The target is orotate phosphoribosyltransferase from Actinomycetota.

Target sequence: MNTDKTLASQEYREDDREKLKGLLKEAIVFKETTLASGKKSHYYLDARLITLSSVGALLVSRVLLNMLQDYDVDAIGGMTMGADPIVSAVAVLGCLEDMSIDAFIVRKQAKEHGRQKQVEGPSIKGKKVVIVDDVVTSGGSLLQTVDAAQSAGAEVVLTTCLVDRQEGARDLLDKRDLKFEPVFTVKELL

Starting minibinder sequence: GYSEEEIEEEAEELADEYHDENGPDDNADAAEIDEAFIYYVGGVAPQFSDEELTRMSKLFYEFVKQ

The two are predicted to dock like this:
Amino acid sequence: MNTDKTLASQEYREDDREKLKGLLKEAIVFKETTLASGKKSHYYLDARLITLSSVGALLVSRVLLNMLQDYDVDAIGGMTMGADPIVSAVAVLGCLEDMSIDAFIVRKQAKEHGRQKQVEGPSIKGKKVVIVDDVVTSGGSLLQTVDAAQSAGAEVVLTTCLVDRQEGARDLLDKRDLKFEPVFTVKELL
Amino acid sequence: GYSEEEIEEEAEELADEYHDENGPDDNADAAEIDEAFIYYVGGVAPQFSDEELTRMSKLFYEFVKQ
């Protein structure tokens, strides 16, 4: 693969973003379902069809690195298991692009002891971090991930996701004064 | 279509996935459980009809609350 100086160009970045949008749109499955609460659902998306694919992982990591170049970021992390392929791909591509960004993973709960470490990977203590998830609904999981990173001593400078379903995350994160920049809103994909 | 038993088995597998990742949480409300269903079912949704997914959502709720 050619290490192309155009990765940072506006025109190049728009091409990657448009290609990623196309992949995500193709992965959306339209189903008309009534959920247990009585609420209706109109579509489903398994983002791992993209994040675990060769081309998808590359596009995801390029789009995210382009976003992150405007931030002074030491690490990218997210809640297992949706974030795992994302943060790993960003770390690898970052290394190739001379952007030293470590990956970390946040568990949903401690595994063994009550105060067991939730954050896996190189230490994030005293570091500036970005929190990512693949698909965000209410934002509760994303916020839980932020709380875990802050408890480990990190400064969260950005929260993001591949797809914001626009089901409350903006308001939740705004209440906590957390910057939230999704790559796509679901409105853009439908 | 899928049989009632097959839909129930899938719902139970999704609920097991939920419990493995989230642990016991007797206080999860219907909105939280719906959110989890939407997330976990995404990989299998293409295989099931609208009606089968609606039924699966209700079974998922029941299994999660157990």

All structures and changes in binding described here are computed predictions, not laboratory measurements.

Given N22E+G23V, the model would expect binding that is essentially unaltered. At the end of the binder's first helix, Asn22 only grazes the target's Lys108 and Gln109. Glu22 forms a salt bridge with Lys108, while Val23, in the following loop, rests against Gln109. However, the binder's Glu21 loses its own bridge to Lys108, so one acid may simply replace another. The starting design remains the parent.

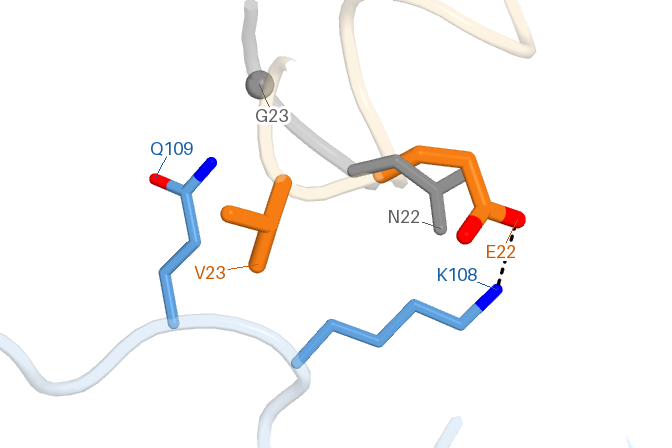
N22E+G23V beside the target's Lys108 and Gln109, with old side chains in gray, new ones in orange and target residues in blue. The close-ups each come from a single predicted structure, whose polar contacts are dashed; the text follows the consensus of the predictions, so the two can differ.

For E35R+Y40V, the predicted result is that binding deteriorates. Both positions lie in the binder's second helix. Glu35 hydrogen bonds to the target's Thr137 and Ser138, whereas Arg35 only packs against them, and Val40 gives up the tyrosine's faint contact with the target's Lys108. This hydroxyl-bearing loop plausibly prefers a hydrogen bond acceptor, although either change could be responsible. Neither is kept.

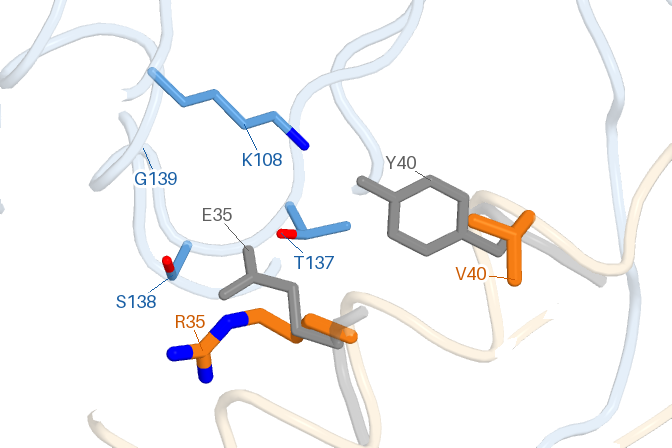
E35R+Y40V with the target's Lys108, Thr137, Ser138 and Gly139.

According to the structural model, D20E+I38E increases binding to the target. Binder position 20 makes no lasting contact with either side chain. In the second helix, Glu38 preserves the isoleucine's packing against the target's Leu35 and Tyr44, and adds a hydrogen bond to Ser41 and salt bridges to Lys39 and Arg165. These additions probably outweigh its proximity to the target's like-charged Glu167 and the loss of some hydrogen bonds from the binder's Glu35. This design becomes the parent.

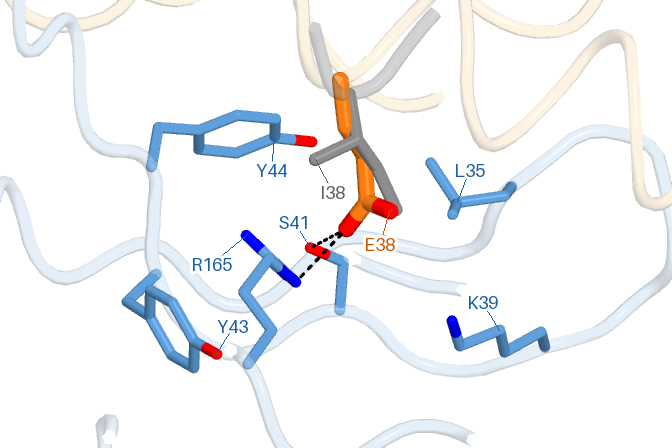
I38E among the target's Leu35, Lys39, Ser41, Tyr43, Tyr44 and Arg165.

The prediction for N22E+E35D+A45E+S57Q is a large loss of binding. In the parent, the binder's Glu35 hydrogen bonds to the target's Ser138, its Ala45 lies against Tyr44, and its Ser57 bonds to the backbone of Ala36. Shortening the first of these side chains and enlarging the other two could disturb all three sites, but the model cannot place the variant reliably, and the cause stays unresolved. The parent is retained.

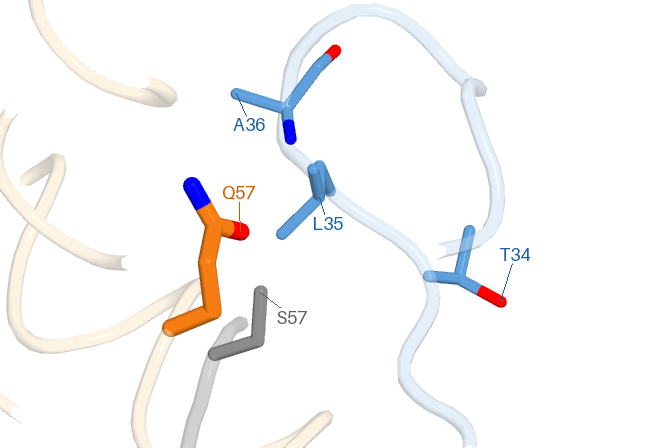
S57Q near the target's Thr34, Leu35 and Ala36.

Given G42S, the model would expect improved binding. Gly42, at the end of the binder's second helix, only brushes the target's Tyr44 and Asp46, whereas serine packs against Asp46. A small side chain may fill spare room here, and it also suits a helix better than glycine does. The gain comes even though the binder's Phe37 loses contact with the target's Tyr44 and its Tyr39 loses a hydrogen bond to Asp134. Ser42 is carried forward.

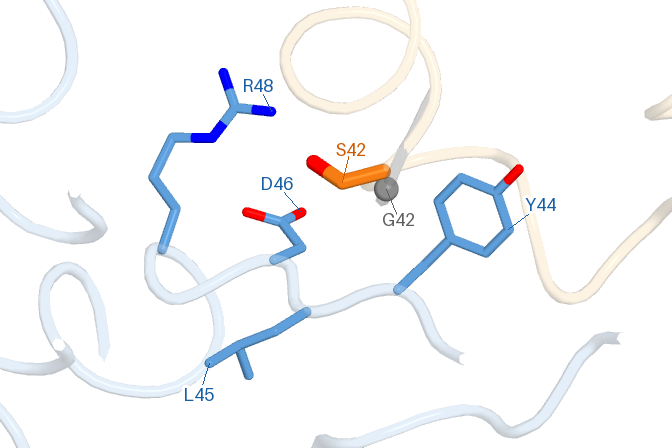
G42S beside the target's Tyr44, Leu45, Asp46 and Arg48.

With E38I+S42G, the computed outcome is that binding deteriorates. Both changes restore starting residues. Ile38 still packs against the target's Leu35 and Tyr44 but cannot bond to Ser41 or Arg165, and Gly42 gives up the packing against Asp46. Small gains by the binder's Asn22 and Glu35 apparently do not compensate. The result supports Glu38 and Ser42 as a pair, and both stay in the parent.

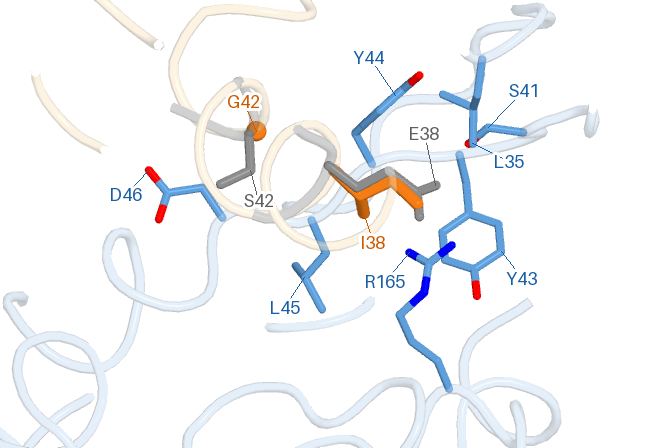
E38I+S42G with the target's Leu35, Ser41, Tyr43, Tyr44, Leu45, Asp46 and Arg165.

In the structural model, E10Q+P24K+D29P+A30V strengthens binding to the target. Only binder position 30, early in the second helix, makes steady contact: alanine packs against the target's Ser37, and the larger valine also reaches Ala36, while the binder's Asp34 loses some packing against Ser37. Pro29 might stiffen the approach to this helix, and the changes together make the binder less acidic, but their contributions cannot be separated. All four enter the new parent.

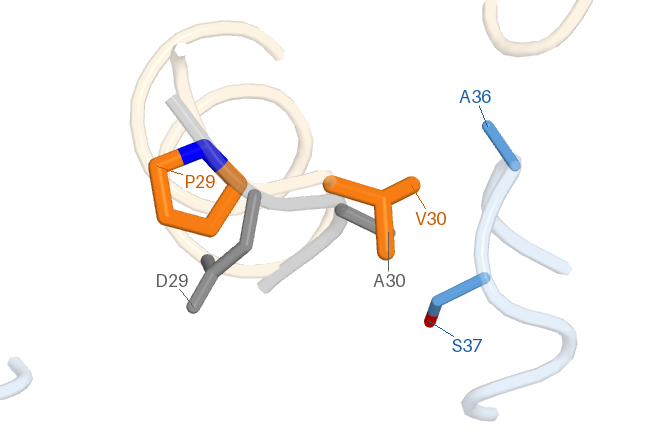
A30V and D29P near the target's Ala36 and Ser37.

The predicted effect of F37M+E38Q is a loss of binding. The binder's Phe37 packs against the target's Leu35, which methionine scarcely reaches. Gln38 keeps the glutamate's packing and its hydrogen bond to the target's Ser41 but, being neutral, forms no salt bridge with Arg165. The parent's links from Glu21 and Tyr40 to the target's Lys108, and from Ser57 to Ala36, also disappear. Either the ring or the charge could matter, and the parent keeps both.

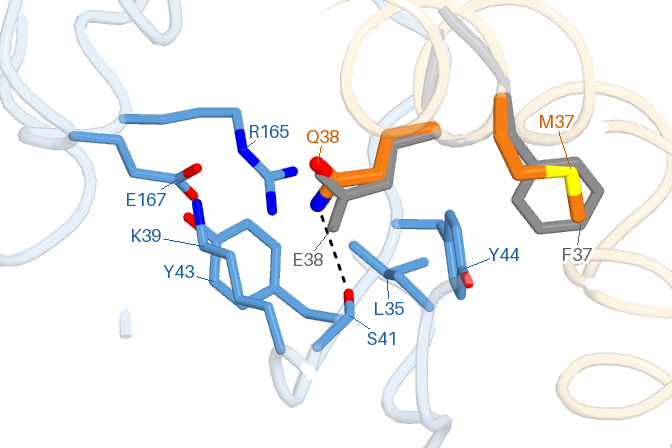
E38Q and F37M with the target's Leu35, Lys39, Ser41, Tyr43, Tyr44, Arg165 and Glu167.

Given F37Q, the model would expect greatly diminished binding. The change replaces the binder's aromatic contact with the target's Leu35 by a flexible, polar amide, and no reliable complex emerges. Because this is a single change, it shows that Phe37 matters, probably by covering the leucine and perhaps by supporting the binder's own fold. The parent stands.

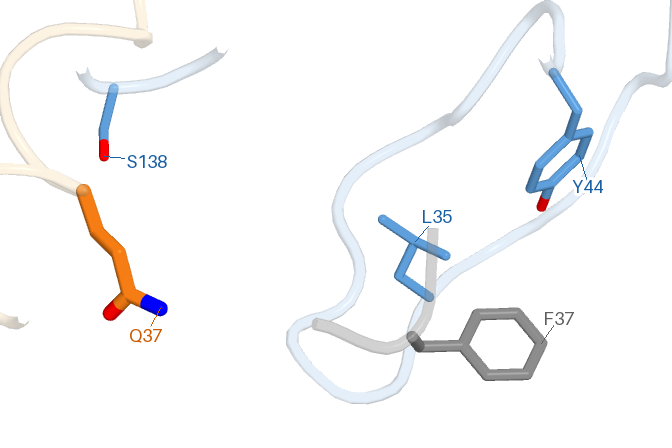
F37Q laid onto the parent's pose, with the target's Leu35, Tyr44 and Ser138.

For S42F, the prediction is that binding deteriorates sharply. Phenylalanine keeps the serine's contact with the target's Asp46 and extends to Arg48, while the binder's Tyr40 loses its hydrogen bond to Lys108. The added contact does not help, perhaps because a bulky nonpolar ring fits poorly between these charged residues. Since serine outperforms both glycine and phenylalanine, the site appears to want a small side chain. Ser42 is retained.

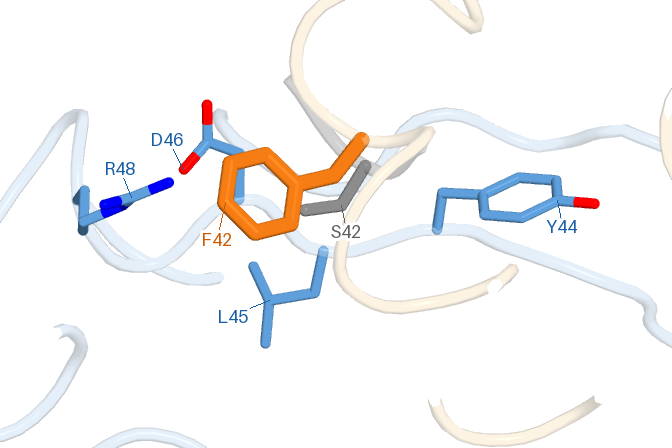
S42F against the target's Tyr44, Leu45, Asp46 and Arg48.

According to the model, F37Y+Y40V+S42A+L53K greatly decreases binding. The changes add a hydroxyl to the ring facing the target's Leu35, remove the tyrosine that bonds to Lys108, and strip the hydroxyl from the side chain beside Asp46. They also put a positive charge in the binder's third helix, where Leu53 packs against the target's Lys31 and Thr33. Any of these could be costly, and without a dependable pose none can be singled out. The design is set aside.

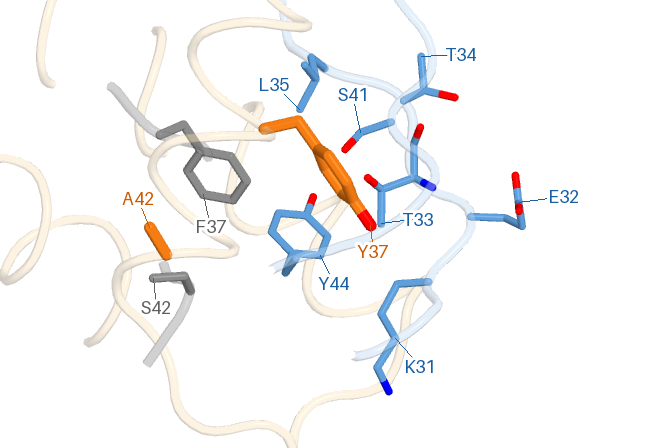
S42A and F37Y laid onto the parent's pose, with the target's Lys31 to Leu35, Ser41 and Tyr44.

The computed verdict on E38W is a large loss of binding. Tryptophan packs against the target's Thr33, Leu35, Ser41 and Tyr44, but forfeits the glutamate's hydrogen bond to Ser41 and salt bridge to Arg165. Neighbouring contacts rearrange, with the binder's Val41 leaving the target's Tyr44 and its Pro46 leaving Val29. Broader nonpolar packing seems a poor substitute for these polar interactions, and the ring may be too large for the site. Glu38 stays.

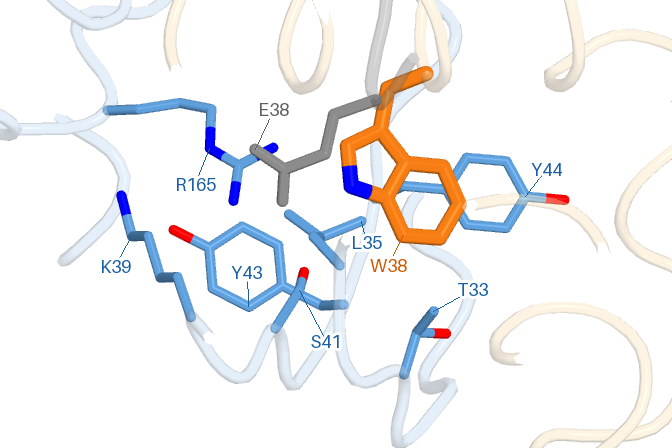
E38W among the target's Thr33, Leu35, Lys39, Ser41, Tyr43, Tyr44 and Arg165.

Given T54Y, the model would expect much weaker binding. Thr54, in the binder's third helix, packs against the target's Thr34 and hydrogen bonds to its backbone. Tyrosine keeps only the packing, and the binder's Ser57 switches its hydrogen bond from the target's Ala36 backbone to that of Thr34. This suggests that a short hydroxyl side chain holds the helix in register with the target's strand. The change is not kept.

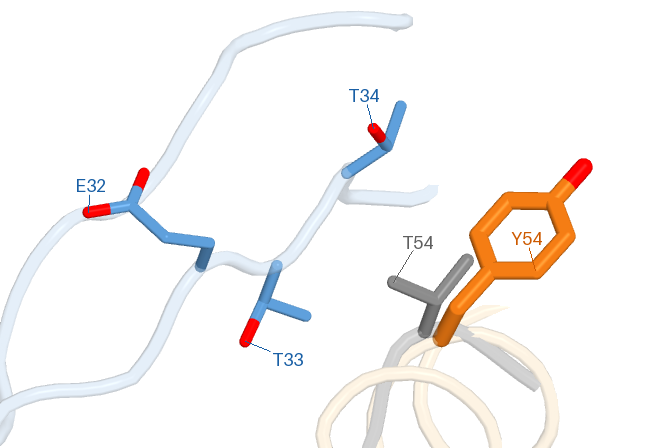
T54Y beside the target's Glu32, Thr33 and Thr34.

With E21W+G23A+F37Y+A45W, the expected result is that binding falls steeply. Trp21 trades the glutamate's salt bridge with the target's Lys108 for packing against Met81, and Trp45 loses the alanine's contact with Tyr44. Tyr37 still meets the target's Leu35, and Ala23 only skims Ala110. The binder's Tyr40 and Ser57 also lose their usual hydrogen bonds. The tryptophans are plausible culprits, although neither is tested alone, and the parent is unchanged.

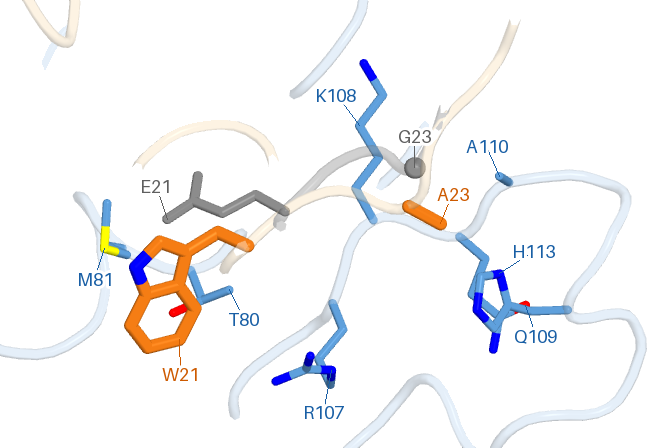
E21W and G23A with the target's Thr80, Met81, Arg107 to Ala110 and His113.

The structural model indicates that D34N+D50N decreases binding to the target. The binder's Asp34 hydrogen bonds to the backbone of the target's Ala36 and to both the backbone and side chain of Ser37, whereas asparagine keeps only the bond to Ala36. Asn50 reproduces the aspartate's contacts with the target's Lys31 and Glu32. The contacts therefore point to position 34, where a carboxylate can accept hydrogen bonds on both oxygens, though lost charge at position 50 may contribute. Both aspartates stay.

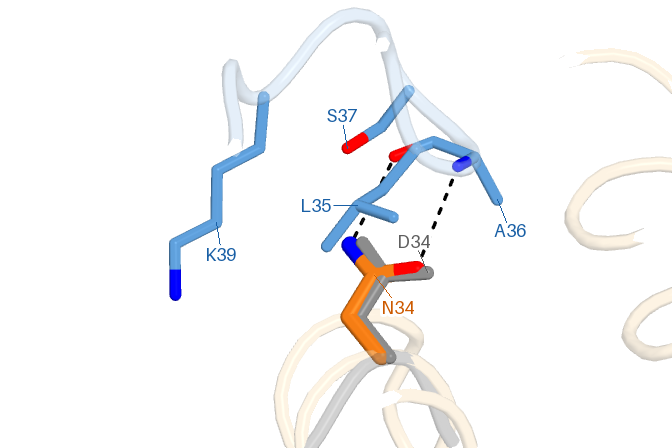
D34N at the target's Leu35, Ala36, Ser37 and Lys39.

The prediction for E35Q+G43Q is a loss of binding. Gln35 loses the glutamate's hydrogen bond to the target's Ser138 and only grazes that loop. Gln43, just past the binder's second helix, gains little beside the target's Asp46 and Arg48, and the binder's Tyr40 no longer bonds to Lys108. The result is consistent with a preference for glutamate at position 35, but the loop may also need its glycine. Neither change is adopted.

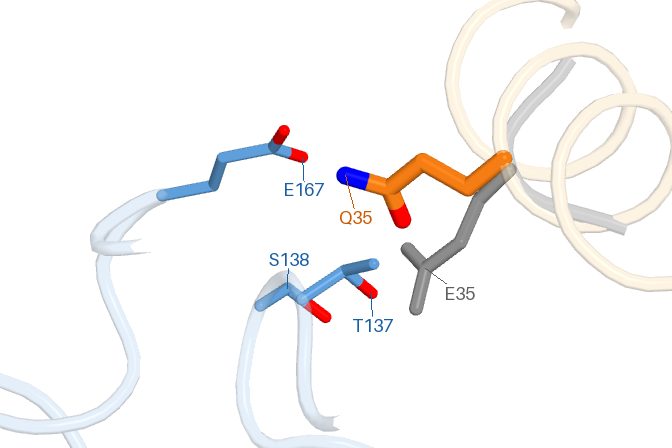
E35Q near the target's Thr137, Ser138 and Glu167.

Given P46N, the model would expect binding that is about the same. In the loop between the binder's second and third helices, asparagine packs against the target's Val29 just as proline does. This contact apparently does not require the proline ring. With no clear gain, the parent is retained.

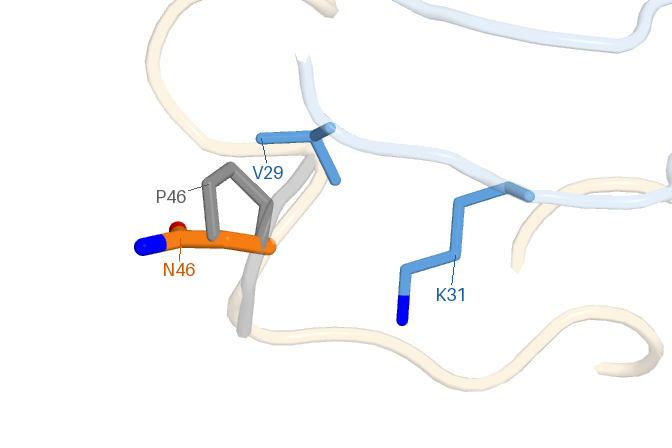
P46N beside the target's Val29 and Lys31.

For Y39R+S42F, the computed result is that binding deteriorates severely. The binder's Tyr39 hydrogen bonds to the backbone of the target's Gly82, while arginine loses this bond and brings a positive charge close to Lys108, which also loses the binder's Tyr40. Phe42 spreads across the target's Ala27, Val29, Tyr44, Leu45, Asp46 and Leu49 without rescuing the design. Charge repulsion may contribute, but S42F is already strongly unfavorable alone. Both changes are discarded.

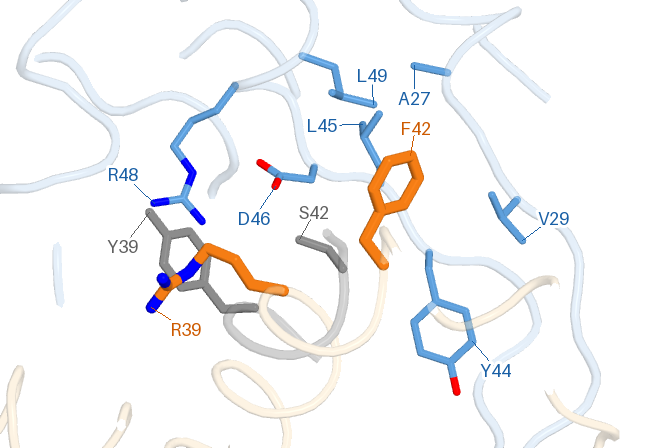
S42F and Y39R with the target's Ala27, Val29, Tyr44, Leu45, Asp46, Arg48 and Leu49.

The best design overall carries E10Q+D20E+P24K+D29P+A30V+I38E+G42S. It is predicted to bind far better than the starting design, and its interface is modelled with confidence.

Final sequence: GYSEEEIEEQAEELADEYHEENGKDDNAPVAEIDEAFEYYVSGVAPQFSDEELTRMSKLFYEFVKQ

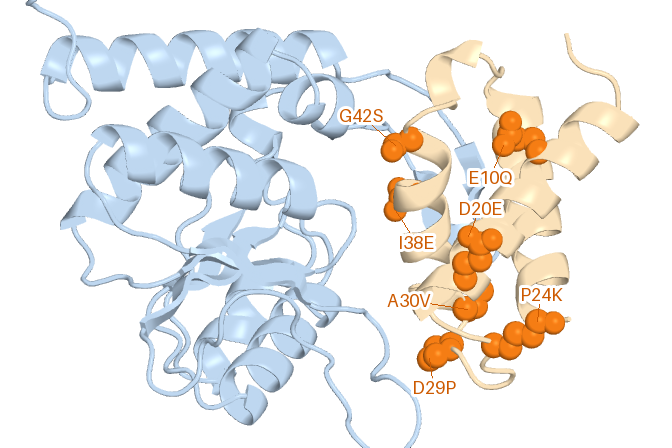
The final complex, with the target in pale blue, the binder in pale orange and side chains that differ from the start as orange spheres.

The predictions favor a binder that surrounds the target's Lys31 to Ser37 segment with closely fitted side chains. The binder's Phe37 covers the target's Leu35, its Asp34 hydrogen bonds to Ala36 and Ser37, and its Thr54 and Ser57 offer short hydroxyl side chains to the backbone. Val30, Asp50, Leu53 and Tyr61 of the binder complete this surface, although their individual contributions are untested.

Beyond that segment, the predictions favor glutamate at binder position 38, where it combines packing against the target's Leu35 and Tyr44 with bonds to Ser41 and Arg165, and a small serine at position 42 beside the target's Asp46. More tentatively, they support the binder's Glu35 facing the target's Ser138, its Tyr39 reaching Gly82, and its Glu21 and Tyr40 engaging Lys108. Binder position 46 tolerates either proline or asparagine.

The clearest things to avoid, according to the model, are large aromatic residues at binder positions 38, 42 and 54 and a polar amide in place of Phe37. Neutralizing the interface acids or placing a positive charge near the target's Lys108 also looks unfavorable, though that evidence comes from combined changes.